# Mutating an antibody against glutathione S-transferase

The target is an actinomycete glutathione S-transferase, or possibly one domain of it. Its site spans helices, strands and loops, mixing charged side chains with aromatic rings.

Target sequence: MSPHRLFHLVPEAGWRGTGEAYAPDSLRTEGFVHLSTAAQVAGTAGRFFADVDDLLVLHVEVPTDDPHLRWEPAEGPRGTDDFPHYHRALPRHYVVATSRWRSGADRLGRES

Starting antibody Fv: VH: QITLKESGPTLVKPTQTLTLTCTFSGFSTSTSRLDFSWIRQPPGKALEWLASIEYNDKKYYNPSLKSRLTVTKDTSKNQVVLTMTNMDPVDTATYYCAREVLRRLLYWGQGTLVTVSS VL: DIQMTQSPSSLSTSVGDRVTITCRASQDIKIYVAWYQQKPGKAPKLLIYDANLLFSGVASRFSGSGSGTDFTFTISSLQPEDVATYFCQQGRTTSLTFGQGTKLEIK

Residues are numbered sequentially along each chain. Every structure and outcome here is computed rather than measured. Each mutant is built on, and compared with, the best design so far, called the incumbent.

## 1. Two CDR-H3 arginines

Changing heavy-chain arginine 99 to methionine and arginine 104 to tyrosine gives far worse predicted binding than the incumbent's. Arg99 only grazes target Glu30, whereas Arg104 forms a salt bridge with target Glu72. The mutant cannot be placed reliably. Losing that charge pair is a plausible cause, though neither mutation is tested alone.

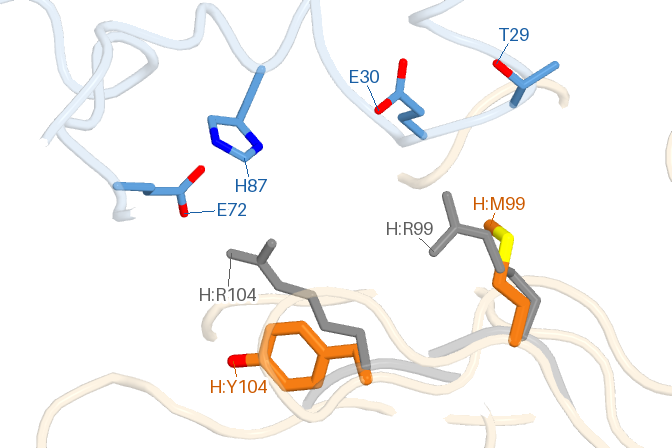
Heavy-chain Met99 and Tyr104 (orange) overlay the old side chains (gray) in the incumbent's pose, with target Glu30 and Glu72 (blue). Here and below, any dashes link polar atoms that lie close in one sampled model; the text counts only contacts that most of the models share.

## 2. Light-chain framework and CDR-L2

After light-chain tyrosine 49 to leucine and leucine 53 to glutamate, modelled binding is far worse. Both original residues rest against target His87, and Tyr49 hydrogen-bonds to it and to the target's Gly31 backbone. No dependable pose emerges, perhaps because glutamate puts a charge where nonpolar packing is preferred.

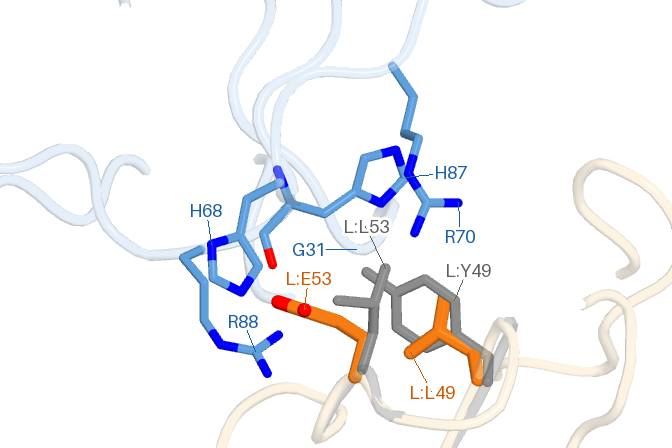
Light-chain Leu49 and Glu53 are overlaid on the incumbent's pose, with target Gly31, Arg70 and His87.

## 3. Two CDR-L3 positions

Carrying light-chain arginine 92 to lysine and threonine 94 to serine, the antibody is expected to attach about as firmly. Both swaps conserve their chemistry, and neither position steadily touches the target before or after. The incumbent stays.

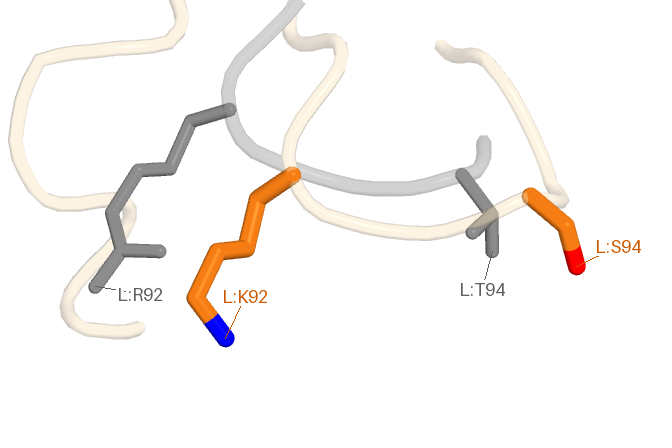
Light-chain Lys92 and Ser94 appear with no target residue close enough to draw.

## 4. A larger CDR-L2 ring

The light-chain phenylalanine 55 to tryptophan mutant is predicted to keep roughly the incumbent's affinity. Phenylalanine skims target Arg28 and Gly31, while tryptophan settles against Gly31, and the heavy chain adds packing with target Glu30, Phe32 and Phe48. Extra contact need not bring a gain, and the mutation is dropped.

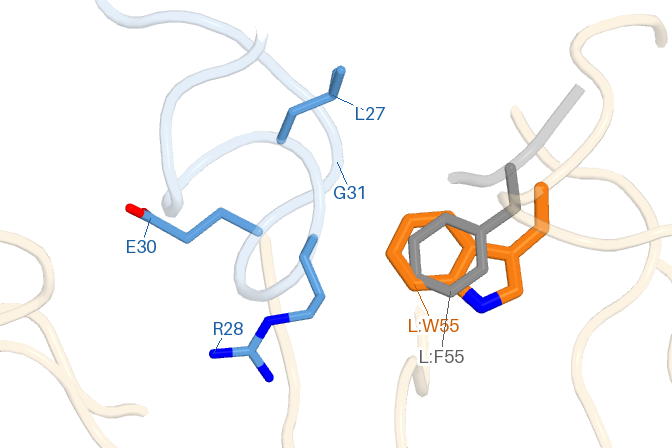
Light-chain Trp55 is shown with target Arg28 and Gly31.

## 5. CDR-H1 and CDR-H2

For heavy-chain threonine 29 to valine and glutamate 54 to tyrosine, the computed call is worse. Neither original residue has a steady target partner, and the mutant's placement is uncertain, so contacts do not explain the result.

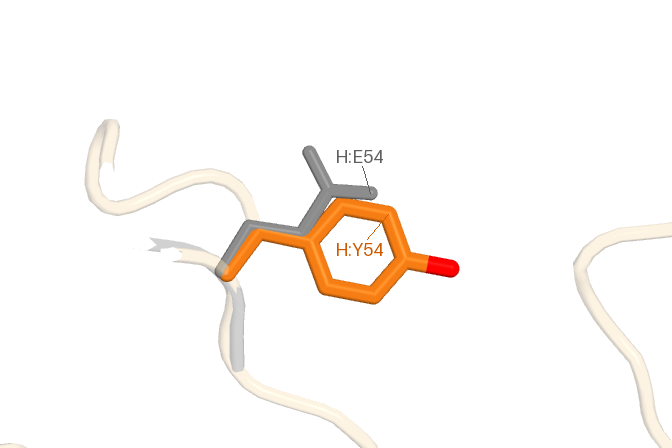
Heavy-chain Tyr54 is overlaid on the incumbent's pose, with no target residue within drawing range.

## 6. An acid in CDR-L2

Next comes light-chain serine 56 to aspartate, predicted to leave binding essentially unchanged. Either residue merely brushes target Leu27 and Arg28, and the new acid forms no salt bridge. Heavy-chain Val101 gains packing against target Glu30, but the incumbent stays.

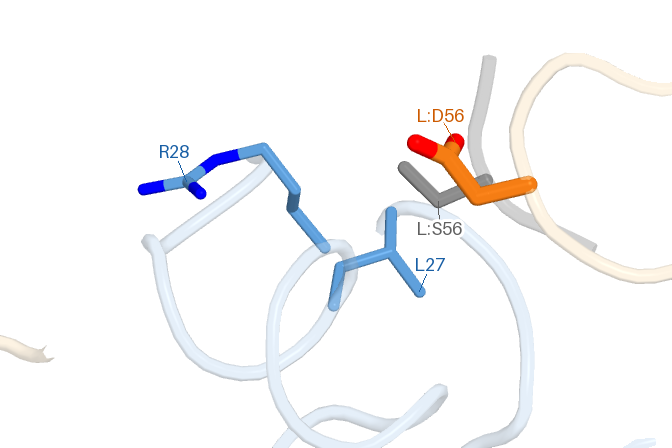
Light-chain Asp56 is shown with target Leu27 and Arg28.

## 7. CDR-H3 and CDR-L2

Versus the incumbent, heavy-chain leucine 106 to tyrosine and tyrosine 107 to asparagine, with light-chain leucine 53 to phenylalanine, give far worse predicted binding. Originally, Leu106 lies against target Glu30, Leu53 meets target His87, and Tyr107 leans on target Arg28 and hydrogen-bonds to its backbone. The mutant has no trustworthy pose. The new rings may crowd the interface, while asparagine may lack tyrosine's reach.

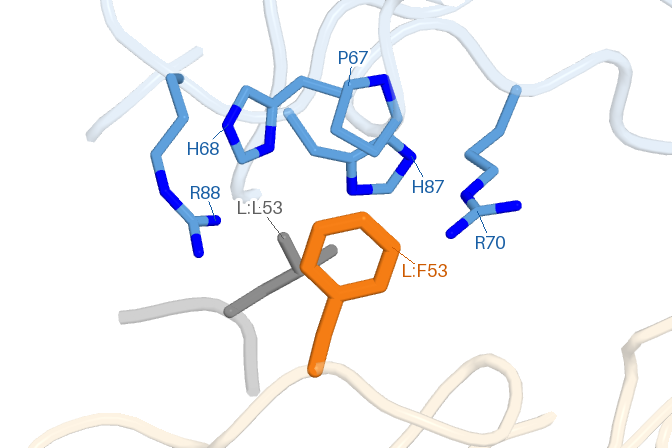
Light-chain Phe53 is shown with target His68, Arg70 and His87.

## 8. The middle of CDR-H3

After heavy-chain leucine 102 to lysine and arginine 104 to tyrosine, computed binding is far worse. The mutations replace a nonpolar contact with target Glu72 and Pro73 and remove the Arg104 salt bridge to Glu72. No clear binding mode remains, suggesting that a nearby lysine cannot stand in for that arginine.

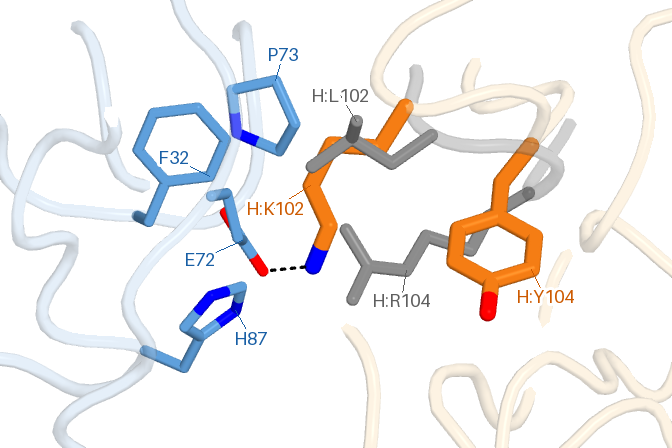
Heavy-chain Lys102 and Tyr104 appear with target Phe32, Glu72 and Pro73.

## 9. CDR-H1 and CDR-L2

Carrying heavy-chain serine 32 to methionine, plus light-chain leucine 53 to aspartate and serine 56 to glutamine, the antibody is expected to attach far less firmly. Ser32 only skirts target Phe48, and Ser56 is similarly peripheral. The mutant's pose is unresolved, but trading the leucine against target His87 for an acid is again a suspect.

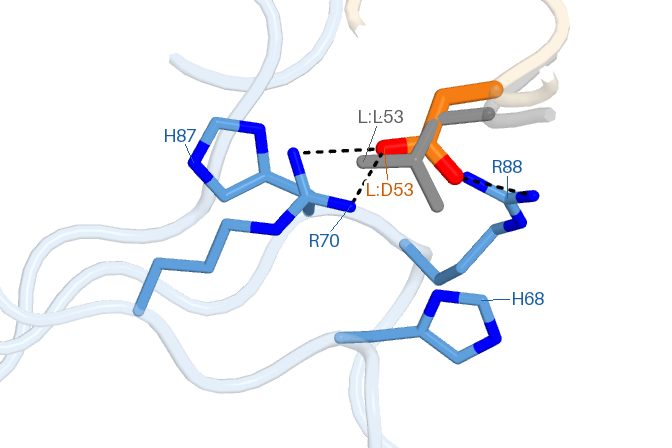
Light-chain Asp53 appears with target Arg70, His87 and Arg88.

## 10. Three nonpolar replacements

The mutant with heavy-chain arginine 33 to valine, light-chain tyrosine 49 to phenylalanine and light-chain leucine 53 to isoleucine is predicted to lose affinity. Arg33, in CDR-H1, lightly touches target Pro73 and Ala74. Beside target His87, phenylalanine lacks tyrosine's hydroxyl and isoleucine branches differently from leucine. Without a reliable pose, the cause stays open.

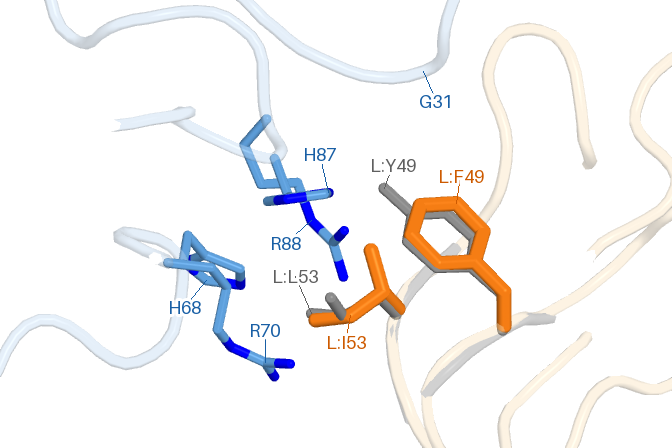
Light-chain Phe49 and Ile53 are overlaid on the incumbent's pose, with target Gly31 and His87.

## 11. CDR-H2, CDR-L1 and framework

For heavy-chain lysine 58 to arginine, with light-chain tyrosine 32 to histidine and tyrosine 49 to leucine, the computed call is better. Positions 58 and 32 lack steady contacts before and after. Leu49 gives up tyrosine's hydrogen bonds and only grazes target Glu72 and His87.

Elsewhere, the heavy-chain Gly26 backbone hydrogen-bonds to target Arg28 and heavy-chain Phe27 meets target Thr29. These gains may compensate, although heavy-chain Arg33 approaches the like charge of target Arg47. All three mutations enter the new incumbent.

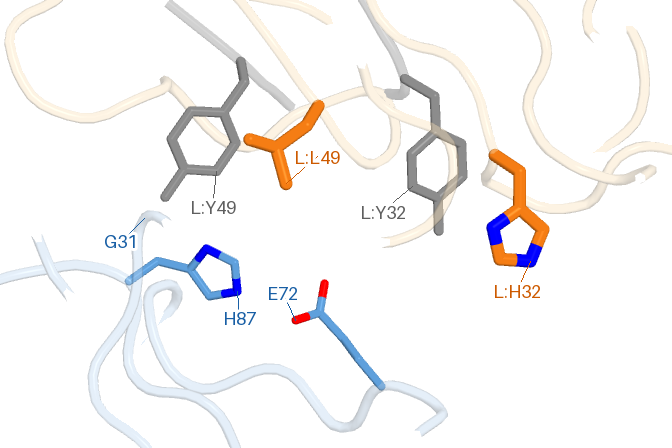
Light-chain His32 and Leu49 appear with target Gly31, Glu72 and His87.

## 12. CDR-H3 and light-chain framework

Next are heavy-chain arginine 103 to phenylalanine and light-chain leucine 49 to tyrosine, together predicted to reduce binding. Tyr49 regains its contacts with target Gly31 and His87, and heavy-chain Tyr107 gains packing with target Arg28 and Thr29. However, hydrogen bonds from heavy-chain Gly26 to target Arg28 and light-chain Asn52 to target Arg70 disappear. Neither residue at 103 steadily touches the target, leaving its role unexplained.

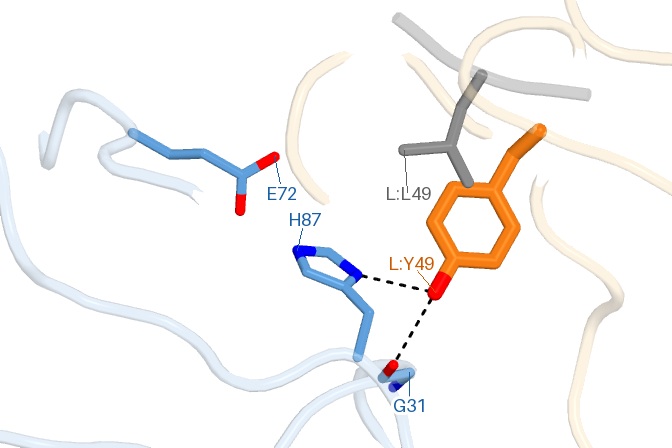
Light-chain Tyr49 appears with target Gly31, Glu72 and His87.

## 13. Tryptophan in CDR-H3

Versus the incumbent, heavy-chain leucine 106 to tryptophan gives far worse modelled binding. Leucine fits against target Glu30, whereas the mutant finds no convincing placement. This lone mutation suggests there is little room for a large ring, consistent with mutant 7.

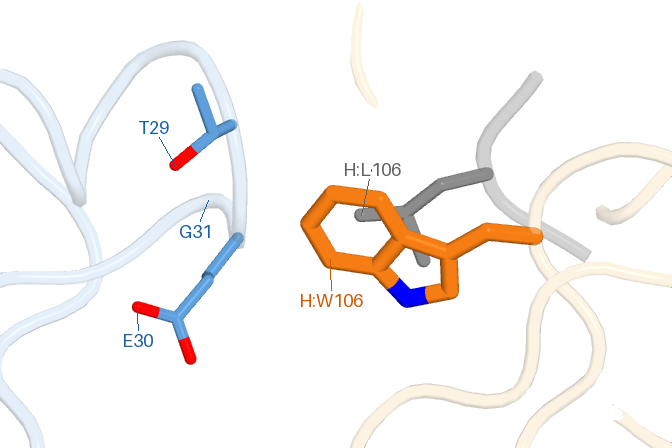
Heavy-chain Trp106 is shown with target Thr29, Glu30 and Gly31.

## 14. Alanine in CDR-H3, tyrosine in the framework

After heavy-chain leucine 102 to alanine and light-chain leucine 49 to tyrosine, predicted binding is far better. Ala102 keeps leucine's contact with target Glu72 but releases target Phe32, while Tyr49 again packs against and hydrogen-bonds to target His87.

The pose shifts. Heavy-chain Ile2, Gly26 and Phe27 lose their contacts around target Arg28 and Thr29. Heavy-chain Arg33 now rests on and hydrogen-bonds to target His34, and heavy-chain Tyr55 reaches target Phe48. The smaller alanine may permit this movement, but its effect is not isolated. Both mutations are kept.

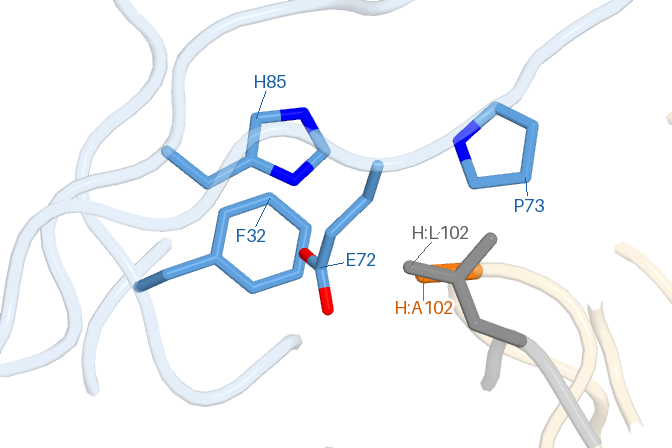
Heavy-chain Ala102 is shown with target Phe32, Glu72 and Pro73.

## 15. Leucine in CDR-H2

Carrying heavy-chain glutamate 54 to leucine, the antibody is expected to attach more firmly. Glutamate has no steady partner, but leucine packs against target Glu75, plausibly also relieving repulsion between the acids. Heavy-chain Tyr55 gains packing with target Arg47 and Glu75, and hydrogen-bonds to the Glu75 backbone in place of heavy-chain Arg58. Some packing by heavy-chain Arg103 and light-chain Thr94 is lost. This mutant becomes the incumbent.

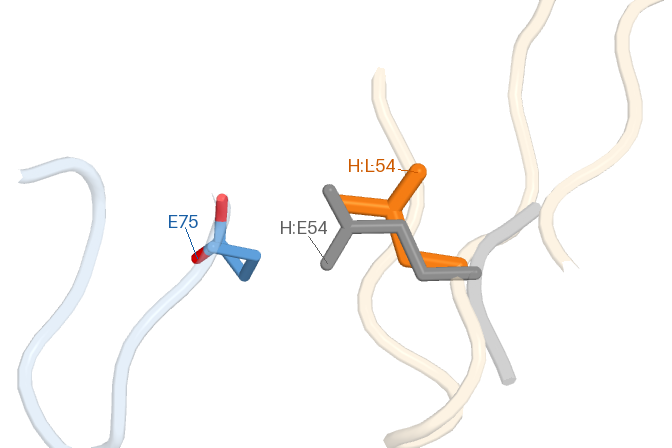
Heavy-chain Leu54 is shown with target Glu75.

## 16. CDR-H1 and CDR-H3

The mutant with heavy-chain serine 32 to glycine and arginine 103 to phenylalanine is predicted to lose much affinity. Position 32 brushes target Phe48 either way. Arg103 by now makes a salt bridge with target Glu75 and a hydrogen bond with target Thr80. Phenylalanine offers only packing against target Pro73, Ala74 and Thr80, probably a poor exchange. Heavy-chain Tyr60 also loses its packing with target Glu75.

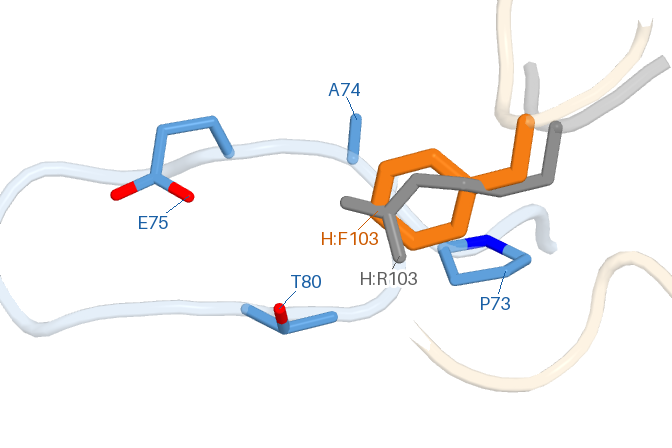
Heavy-chain Phe103 appears with target Pro73, Ala74, Glu75 and Thr80.

## 17. The same pair with a CDR-L2 proline

For heavy-chain serine 32 to glycine and arginine 103 to phenylalanine, plus light-chain leucine 54 to proline, the computed call is worse. The heavy-chain contacts change as in mutant 16. Neither light-chain Leu54 nor Pro54 steadily engages the target, so contacts do not explain the milder loss.

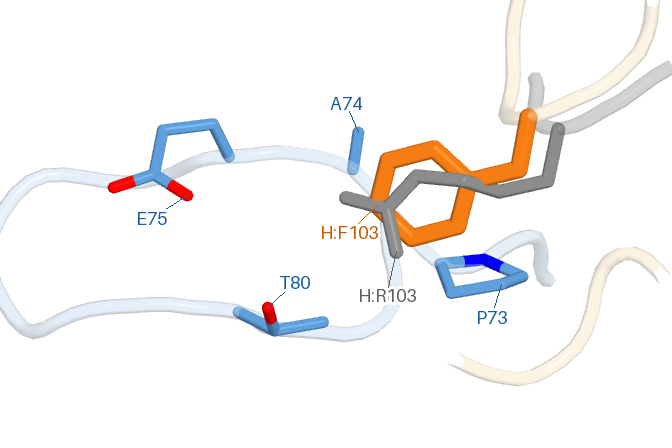
Heavy-chain Phe103 is drawn beside target Pro73, Ala74, Glu75 and Thr80.

## What this target wants

Mutant 15 is the best design, with a confidently modelled interface and far better predicted binding than the start. It carries new heavy-chain Leu54, Arg58 and Ala102, and light-chain His32.

Final sequence: VH: QITLKESGPTLVKPTQTLTLTCTFSGFSTSTSRLDFSWIRQPPGKALEWLASILYNDRKYYNPSLKSRLTVTKDTSKNQVVLTMTNMDPVDTATYYCAREVARRLLYWGQGTLVTVSS VL: DIQMTQSPSSLSTSVGDRVTITCRASQDIKIHVAWYQQKPGKAPKLLIYDANLLFSGVASRFSGSGSGTDFTFTISSLQPEDVATYFCQQGRTTSLTFGQGTKLEIK

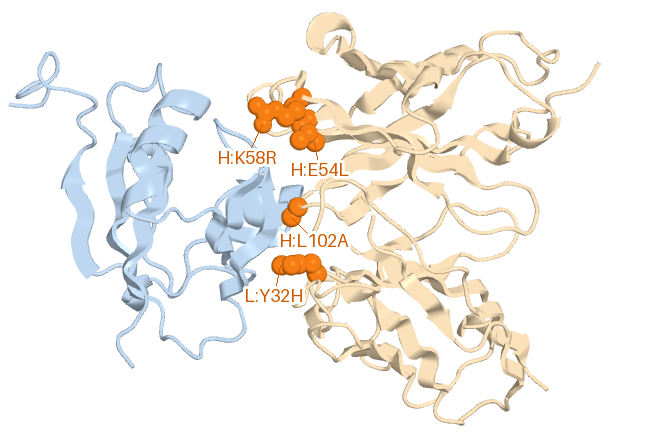
The final complex shows the target in pale blue, the antibody in pale orange and side chains changed from the start as orange spheres.

The predictions favor positive side chains facing the target's acids: heavy-chain Arg104 at Glu72, heavy-chain Arg58 and Arg103 at Glu75, and light-chain Lys30 and Arg92 at Asp82. Around target Glu75, they prefer leucine to glutamate at heavy-chain 54, alongside hydrogen-bonding heavy-chain Tyr55 and Tyr60.

They also favor small heavy-chain Ala102 combined with light-chain Tyr49, in a pose where heavy-chain Arg33 engages target His34 and light-chain His32 hydrogen-bonds to the target's Trp71 backbone. Leucine suits heavy-chain 106, against target Glu30, and light-chain 53, against target Arg70 and His87.

The clearest thing to avoid, by these predictions, is a bulky ring at heavy-chain 106. Aromatic replacements for heavy-chain Arg103 or Arg104, and every tested replacement for light-chain Leu53, are also disfavored, though that evidence comes only from combined mutations.